# Binder mutants against a RING-type E3 ubiquitin transferase

The target is a RING-type E3 ubiquitin transferase from Pentapetalae.

Target sequence: MVSGSALSAAAKQAEQLRKDGNIYFKKDRFGAAIDAYTEAITLCPNVPVYWTNRALCHRRRNDWLKVEEDCRRAIQIDCSSVKVIFFHFLFRLC

Starting minibinder: MSKTEKKIQKLMEKLFKLIGGPIDKILKTIGEIADLLVGENPKIMHKYLDKLEEFVNKVKSKKVKQKILDFLDDFIEKQ

Co-folded model of the target and the binder:
């Protein structure tokens, strides 16, 4: 059993990068947000929120092909999570 | 139907009455629906997200529709 206090350094770093990316996203700094989420993905590729957040950045930049790519990866990881379901709904609106 | 789902349904009815109305009230109502939906099972989420899609497709103003989409981006990012 892995406890929350035994989280890997990579997992903690990836989560901090997600938080940094969120700050950039709120400031409409989508390029910087993409870089932060991409680094989080590199550290922990099986966390669907990193992919959906990067897809949101790509959507704001009208980069449809990259939206579809990141959406597909998030669905492969977890098709039933709250964030993936909401993102798929947003994707349908486009 | 649960108490929470009944509240979602009432908020959805309110939202459809707000077509053409003030954007601040529309966004507040969408946010309340979304906040309640994140606590629901996927079946209920899909049901009411389909209704939200119906609402957004009835919005005639491109500017209002874009503001709704940007609001949903921010909501989803926070989750």
């Amino acid at each position: 059993m892995v406890s929350g206090s035994a989280l890997s350094a990579a997992a903690k770093q990836a989560e901090q990068l997600r938080k940094d990316g969120n700050i950039y996203f709120k400031k409409d700094r989508f390029g910087a947000a993409i870089d932060a989420y991409t680094e989080a993905i590199t550290l922990c590729p099986n966390v669907p929120v990193y992919w959906t957040n990067r897809a949101l950045c790509h959507r704001r930049r009208n980069d449809w092909l990259k939206v579809e790519e990141d959406c597909r990866r998030a669905i492969q990881i977890d098709c039933s999570s709250v964030k993936v379901i909401f993102f798929h709904f947003l994707f349908r609106l486009c | 139907m649960s108490k929470t789902e009944k509240k979602i349904q009432k908020l959805m009815e309110k939202l459809f009455k707000l077509i053409g109305g003030p954007i601040d009230k529309i966004l507040k109502t969408i946010g309340e629906i979304a906040d309640l939906l994140v606590g629901e099972n996927p079946k209920i989420m899909h049901k009411y997200l389909d209704k939200l899609e119906e609402f957004v497709n009835k919005v005639k103003s491109k500017k209002v529709k874009q503001k709704i989409l940007d609001f949903l981006d921010d909501f989803i990012e926070k989750q």

Every structure and effect here is a computer prediction, and none has been confirmed by experiment.

## Helices 2 to 4 and the target's phenylalanines

Problem 1. The binder's Glu53 touches target Phe89 and Leu93 and forms a salt bridge with Arg92, while its Gln79 grazes target Lys83. What do the mutations E53D and Q79M do?

Solution. The predicted effect is negative, so the starting design remains the parent. Met79 reaches target Val82, Lys83 and Phe86, but Asp53 keeps only Leu93. Aspartate has the same charge as glutamate but is probably too short to reach Arg92.

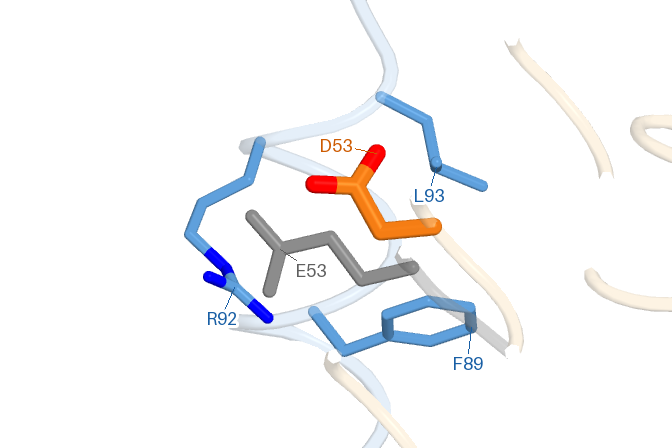
E53D beside target Phe89, Arg92 and Leu93, with the old side chain gray, the new one orange and target residues blue. Dashes in these pictures mark polar contacts in a single prediction; the text goes by what most predictions agree on, which may be fewer bonds.

Problem 2. Binder Gln66 brushes target Arg59, and Phe75 rests on target Phe86. Glu77 contacts target Asn22 and Phe25, pairs with Lys26 and makes a backbone hydrogen bond to Lys83. How does Q66E with F75W and E77I fare?

Solution. This mutant becomes the parent, with a positive predicted effect. Glu66 forms a salt bridge with Arg59, and Trp75 stays on Phe86. Ile77 gives up the polar bonds and lies against target Asn22, Phe25, Asn53 and Leu56. Both the new charge pair and the broader packing may contribute.

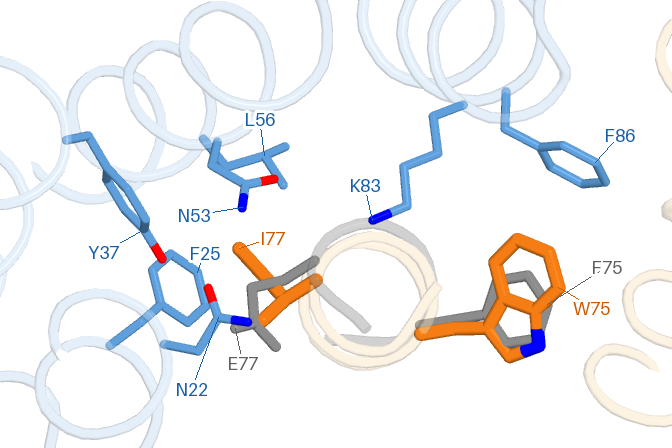
E77I and F75W with target Asn22, Phe25, Asn53, Leu56 and Phe86.

Problem 3. Binder Ala34 touches target Phe86, and Ile77 sits among target Asn22, Phe25, Asn53 and Leu56. What follows from A34K and I77A?

Solution. The predicted effect is strongly negative. Lys34 still meets Phe86, but Ala77 reaches only Phe25, and binder Asp70 loses bonds to target Arg59 and Arg60. Alanine likely leaves the hollow underfilled, though a charge beside Phe86 could also cost something.

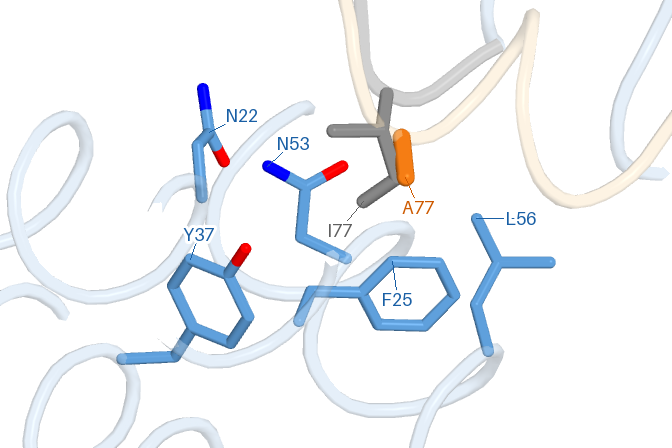
I77A with target Asn22, Phe25, Tyr37, Asn53 and Leu56.

## Helix 3 and the target's arginine pair

Problem 4. In the binder's helix 3, Pro42 leans on target Ile85 and Val56 on target Leu93. What is expected of P42Q and V56Y?

Solution. The predicted effect is positive, and both mutations pass into the new parent. Gln42 keeps Ile85 and adds a hydrogen bond to the backbone of target Ser80, which proline cannot donate. Tyr56 stays on Leu93, perhaps covering it more fully. Their separate contributions are unknown.

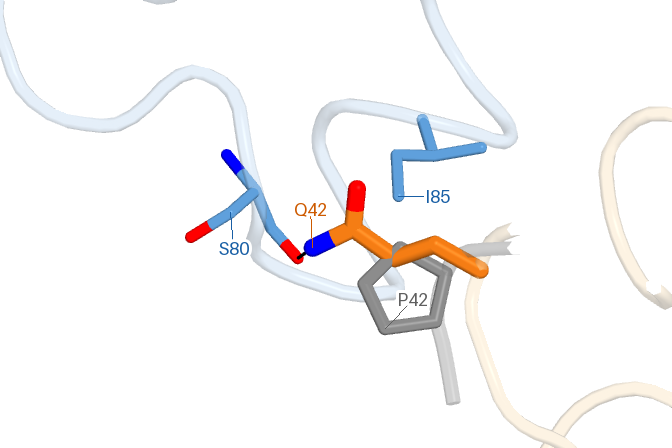
P42Q with target Ser80 and Ile85.

Problem 5. Binder Val38 contacts target Val82, and Tyr56 contacts target Leu93. Asp70 forms salt bridges with target Arg59 and Arg60, also lying against Arg60 with a backbone hydrogen bond. What happens with V38D, Y56W and D70V?

Solution. A large negative effect is predicted, and the binder docks differently. Trp56 reaches target Leu93 and Cys94, but Asp38 finds no consistent partner and Val70 merely rests on Arg60. Adding charge at a nonpolar contact and removing it beside arginines probably both hurt.

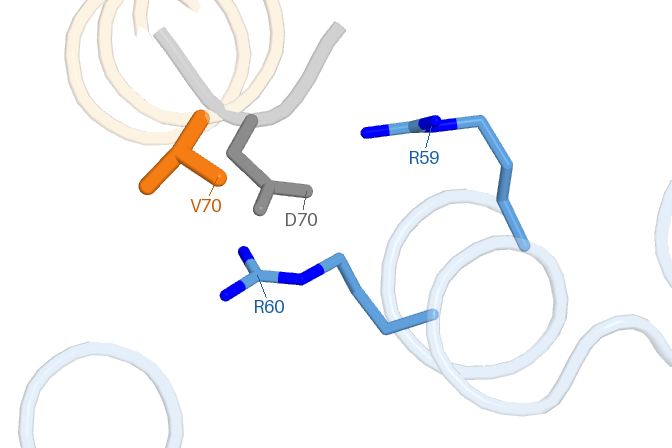
D70V with target Arg59 and Arg60.

Problem 6. Binder Gln42 bonds to target Ser80 and touches Ile85, while Leu49 lies across target Phe86 and Phe89. How do Q42I and L49S compare with the parent?

Solution. Their predicted effect is strongly negative. Ile42 touches Ser80 and Ile85 without the hydrogen bond, and Ser49 only skims Ile85 and Phe89. A small polar side chain seems a poor cover for two aromatic rings.

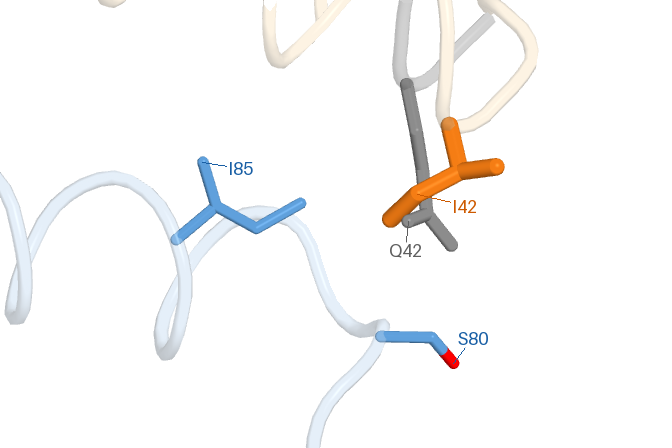
Q42I with target Ser80 and Ile85.

Problem 7. Binder Glu53 pairs with target Arg92 and, like Tyr56, touches target Leu93. Asp73 lies against target Phe25, Arg59 and Arg60, forming salt bridges with the arginines. What do E53D, Y56W and D73F bring?

Solution. They bring a large negative predicted effect. Trp56 keeps Leu93, and Phe73 spreads over target Leu56, Arg59, Phe87, Leu90 and Cys94. However, Asp53 touches only Phe89, and binder Asp50 also loses its salt bridge to Arg92. The extra packing apparently cannot offset these losses.

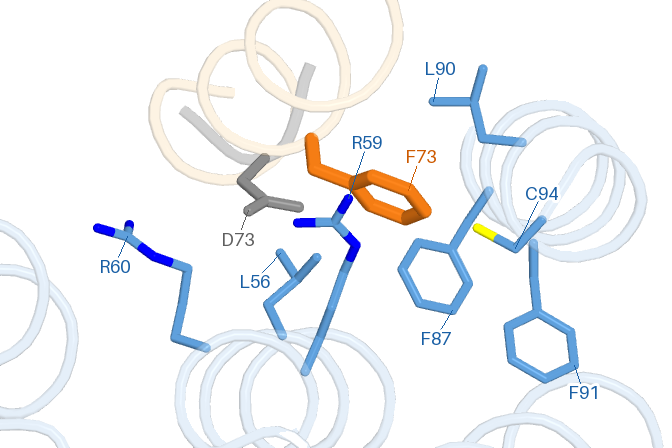
D73F with target Leu56, Arg59, Arg60, Phe87, Leu90 and Cys94.

## Around target Phe86, Phe89 and Leu93

Problem 8. Binder Leu49 covers target Phe86 and Phe89, Leu52 also meets Phe89, and Asp70 pairs with target Arg59 and Arg60. What is the effect of L49V, L52F and D70E?

Solution. Although each mutation preserves chemical character, the predicted effect is strongly negative. Val49 keeps both rings, but Phe52 leaves Phe89 and just grazes target Leu93. Glu70 hardly meets the arginines, and binder Glu66 loses its salt bridge. Length and shape seem to matter as well as charge and hydrophobicity.

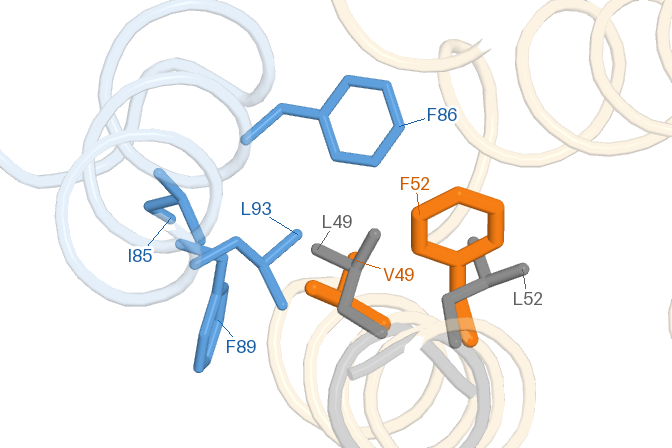
L49V and L52F with target Ile85, Phe86, Phe89 and Leu93.

Problem 9. Binder Asp70 pairs with target Arg59 and Arg60, and Ile76 nestles against target Leu56, Phe86 and Leu90. How does the mutant with D70W and I76S do?

Solution. Its predicted effect is negative. Trp70 retains the packing and backbone bond to Arg60 but cannot form salt bridges. Ser76 makes only faint contact with Leu56 and Leu90, probably leaving a gap in a hydrophobic patch.

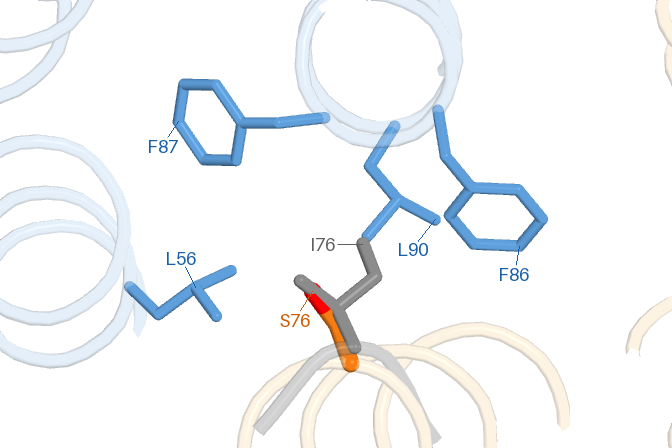
I76S with target Leu56, Phe86, Phe87 and Leu90.

Problem 10. Binder Leu52 touches target Phe89, and Glu53 contacts target Arg92 and Leu93. What comes of L52I and E53N?

Solution. The prediction is a large negative effect. Ile52 keeps Phe89 and Asn53 keeps Leu93, but the neutral amide has no salt bridge with Arg92. Binder Glu66 loses target Arg59 too. The missing charge pairs are a likely cause, although isoleucine also suits a helix less well than leucine.

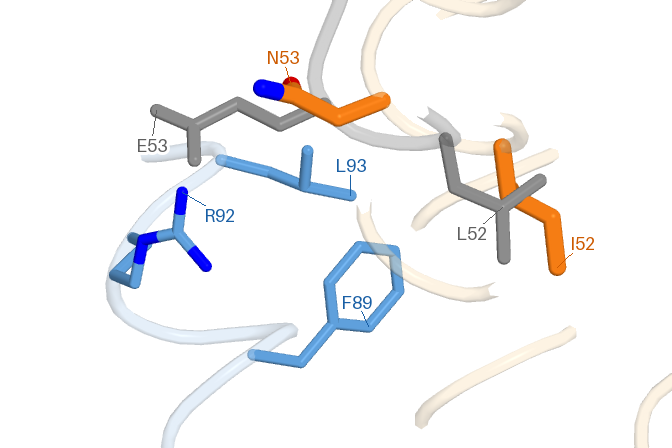
E53N and L52I with target Phe89, Arg92 and Leu93.

Problem 11. Binder Leu49 contacts target Phe86 and Phe89, while Ile76 contacts target Leu56, Phe86 and Leu90. What results from L49F and I76V?

Solution. The predicted effect is strongly negative. Phe49 adds target Ile85, and Val76 trades Leu90 for packing and a backbone hydrogen bond with target Lys83. Elsewhere, binder Gln42 and Glu66 lose their polar bonds. Resizing these central side chains may disturb how the helices sit.

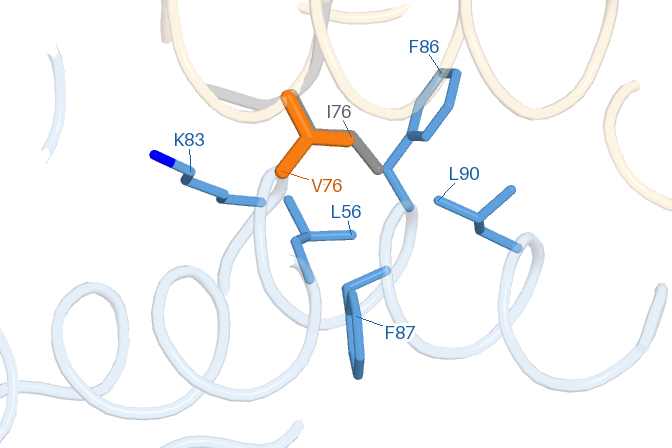
I76V with target Leu56, Lys83, Phe86, Phe87 and Leu90.

Problem 12. Binder Tyr56 rests on target Leu93, and Leu72 on target Leu90. What do Y56F and L72W change?

Solution. The predicted effect is negative. Phe56 keeps Leu93, Trp72 extends across target Phe86, Phe89 and Leu90, and binder Ala34 loses Phe86. Tryptophan may crowd its neighbours, but the contacts offer no clear explanation.

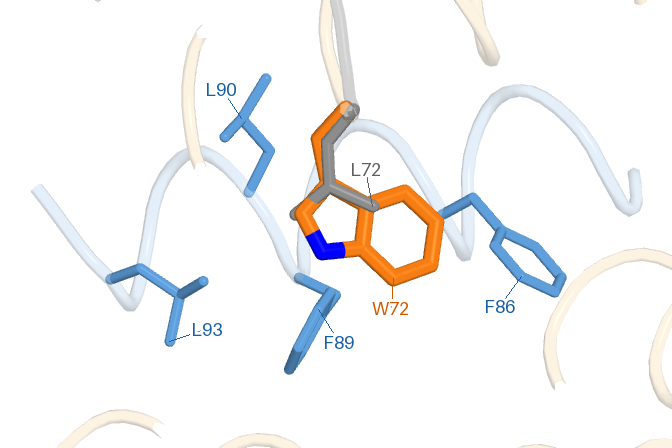
L72W with target Phe86, Phe89, Leu90 and Leu93.

Problem 13. Binder Glu53 pairs with target Arg92, and both it and Tyr56 touch target Leu93. How do E53S and Y56R fare?

Solution. A strongly negative effect is predicted. Ser53 only brushes target Phe89, and Arg56 scarcely reaches Leu93. The mutant sheds a salt bridge and hydrophobic cover together, and its added positive charge is probably unwelcome near Arg92.

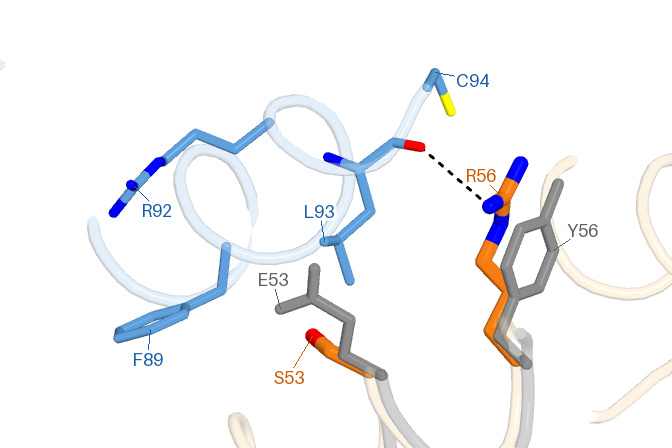
Y56R and E53S with target Phe89, Arg92, Leu93 and Cys94.

## From target Ser80 across to Arg59 and Arg60

Problem 14. Binder Gln42 contacts target Ser80 and Ile85. Asp73 touches target Phe25 and pairs with Arg59 and Arg60. What is predicted for Q42R and D73S?

Solution. The predicted effect is negative. Arg42 preserves both the Ser80 hydrogen bond and the Ile85 contact, while Ser73 has just a hydrogen bond to Arg59. The cause is uncertain: arginine adds positive charge against an already basic surface, and serine's particular fit could also matter.

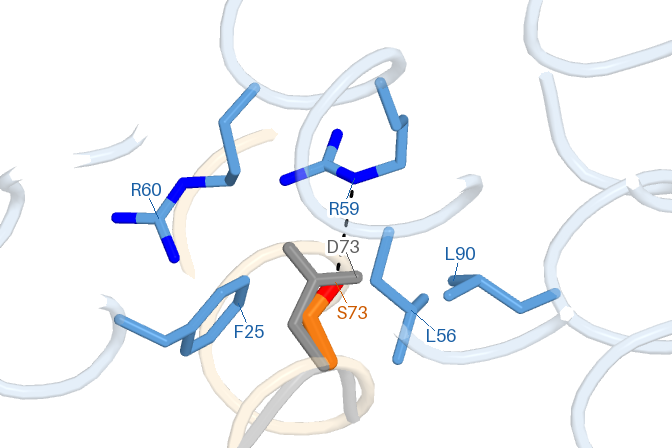
D73S with target Phe25, Leu56, Arg59, Arg60 and Leu90.

Problem 15. Binder Leu49 lies on target Phe86 and Phe89, Glu53 on target Arg92 and Leu93, and Asp70 on target Arg59 and Arg60. What happens with L49A, E53Y and D70Y?

Solution. The binder shifts position, with a large negative predicted effect. Ala49 meets target Leu90 instead of the rings, Tyr53 touches target Cys94 and bonds to its backbone, and Tyr70 simply leans on Arg60. Losing central packing and salt bridges together likely loosens the interface.

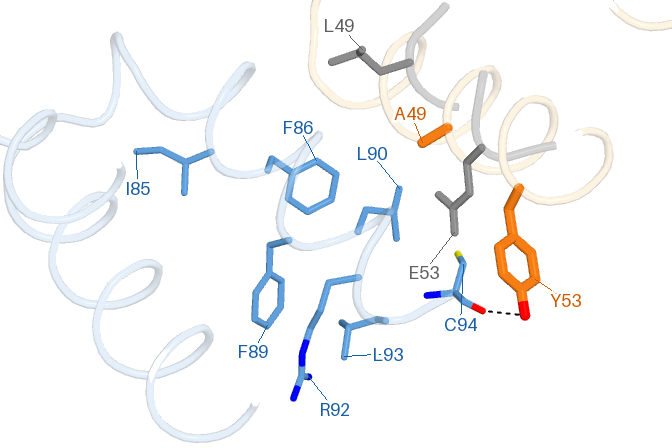
L49A and E53Y with target Phe86, Phe89, Leu90, Arg92, Leu93 and Cys94.

Problem 16. Binder Asp73 contacts target Phe25, Arg59 and Arg60, and Ile76 contacts target Leu56, Phe86 and Leu90. What do D73E and I76L do?

Solution. The predicted effect is about neutral, and the parent stays. Glu73 keeps the salt bridges and exchanges Phe25 for Leu56. Leu76 holds isoleucine's contacts and adds target Phe87, suggesting that this site accepts either of these equally sized side chains.

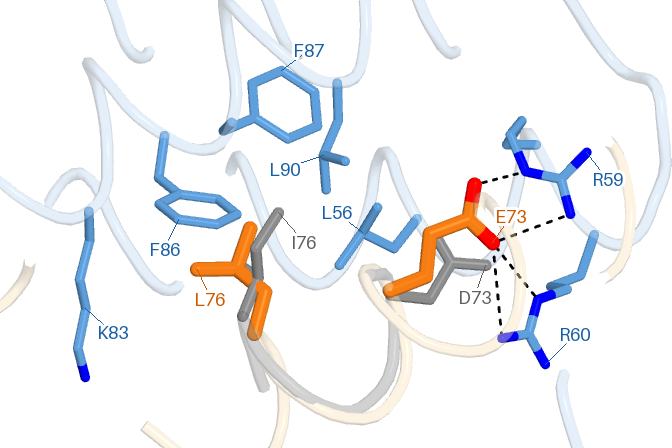
D73E and I76L with target Leu56, Arg59, Arg60, Phe86, Phe87 and Leu90.

Problem 17. Binder Met45 touches target Ile85 and Phe86, and His46 touches Ile85. How do M45I and H46Y compare?

Solution. They make little predicted difference and are not carried forward. Ile45 has only light contact with target Val82, Ile85 and Phe86, while Tyr46 stays on Ile85. These positions appear fairly tolerant.

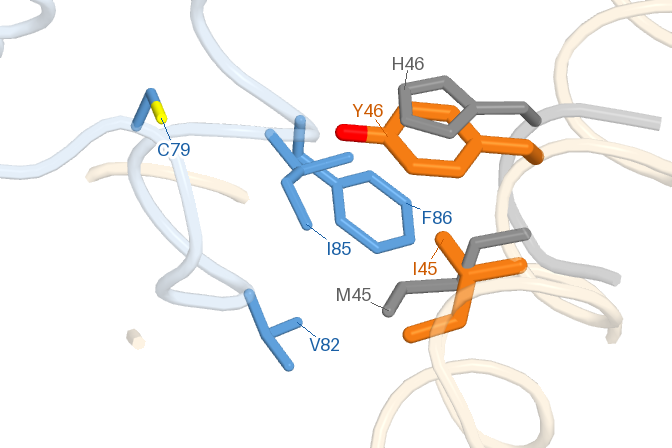
M45I and H46Y with target Val82, Ile85 and Phe86.

Problem 18. Binder Gln42 bonds to target Ser80 beside Ile85, and Leu49 spans target Phe86 and Phe89. What follows from Q42W and L49A?

Solution. The predicted effect is strongly negative. Trp42 moves to target Cys79, abandoning the Ser80 bond, and Ala49 only grazes target Leu90. Every replacement of Leu49 has come in a much poorer mutant, which suggests a close fit there, though none was tested alone.

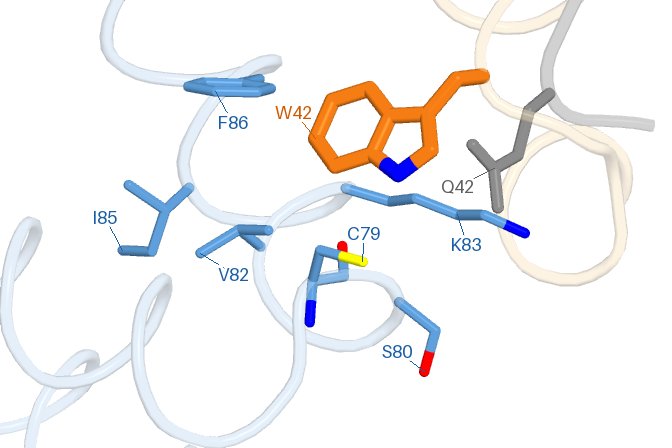
Q42W with target Cys79, Ser80, Val82 and Ile85.

Problem 19. Binder Lys17, in helix 1, has no consistent contact with the target. Asp73 touches target Phe25 and pairs with Arg59 and Arg60. What is the effect of K17P and D73G?

Solution. The predicted effect is positive, and this mutant becomes the parent. Pro17 also stays clear of the target. Gly73 has no salt bridges and lightly brushes target Leu56 and Leu90, while binder Ile76 gains target Phe87. Removing the side chain may let helix 4 settle closer, or proline may alter the fold. The contacts do not account well for the gain.

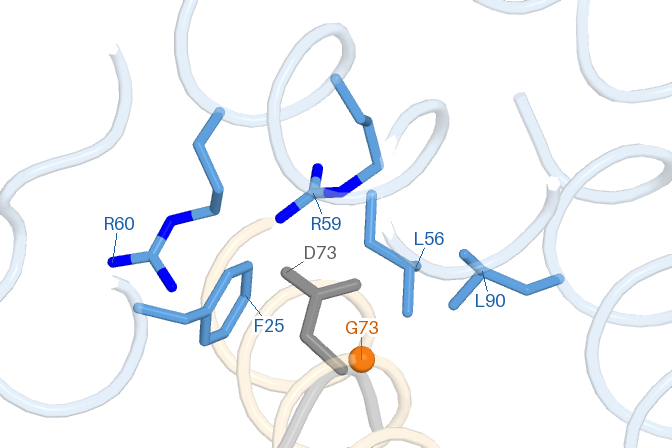
D73G with target Phe25, Leu56, Arg59, Arg60 and Leu90.

## What the target wants from a binder

The best design overall carries K17P, P42Q, V56Y, Q66E, D73G, F75W and E77I. It is predicted to be far better than the start, with a confidently modelled interface.

Final sequence: MSKTEKKIQKLMEKLFPLIGGPIDKILKTIGEIADLLVGENQKIMHKYLDKLEEFYNKVKSKKVKEKILDFLGDWIIKQ

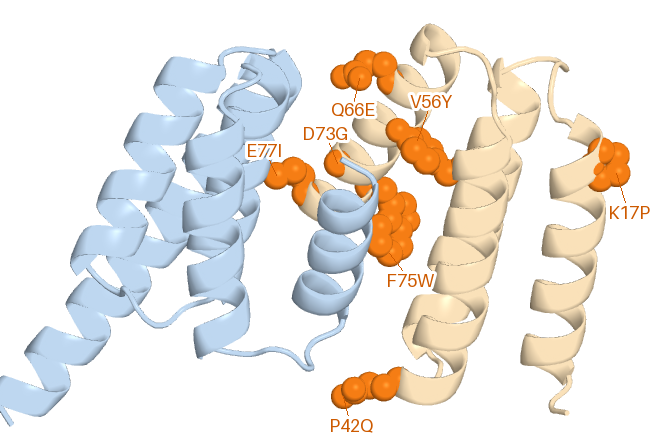
The final complex, with the target pale blue, the binder pale orange and side chains that differ from the start as orange spheres.

Because mutations came in groups, preferences at single positions are inferences. The predictions favor a closely fitted hydrophobic center: binder Leu49 and Leu52 at target Phe89, Trp75 at Phe86, Tyr56 at Leu93, and isoleucine or leucine at position 76 among target Leu56, Phe86 and Leu90. Binder Ile77 extends this surface toward target Phe25.

Around that center, they favor acids of the right length: binder Asp50 and Glu53 for target Arg92, Glu66 for Arg59, and Asp70 for Arg59 and Arg60. Binder Gln42 supplies an uncharged hydrogen bond donor for the backbone of target Ser80. Position 73 can do without its salt bridges, at least as glycine alongside Pro17.

The predictions disfavor replacing binder Leu49, Glu53 or Asp70, shrinking Ile76 or Ile77, and putting charges at nonpolar contacts. Extra bulk is no sure gain either, since larger aromatics at binder positions 49, 72 and 73 touch more of the target yet appear only in poorer mutants.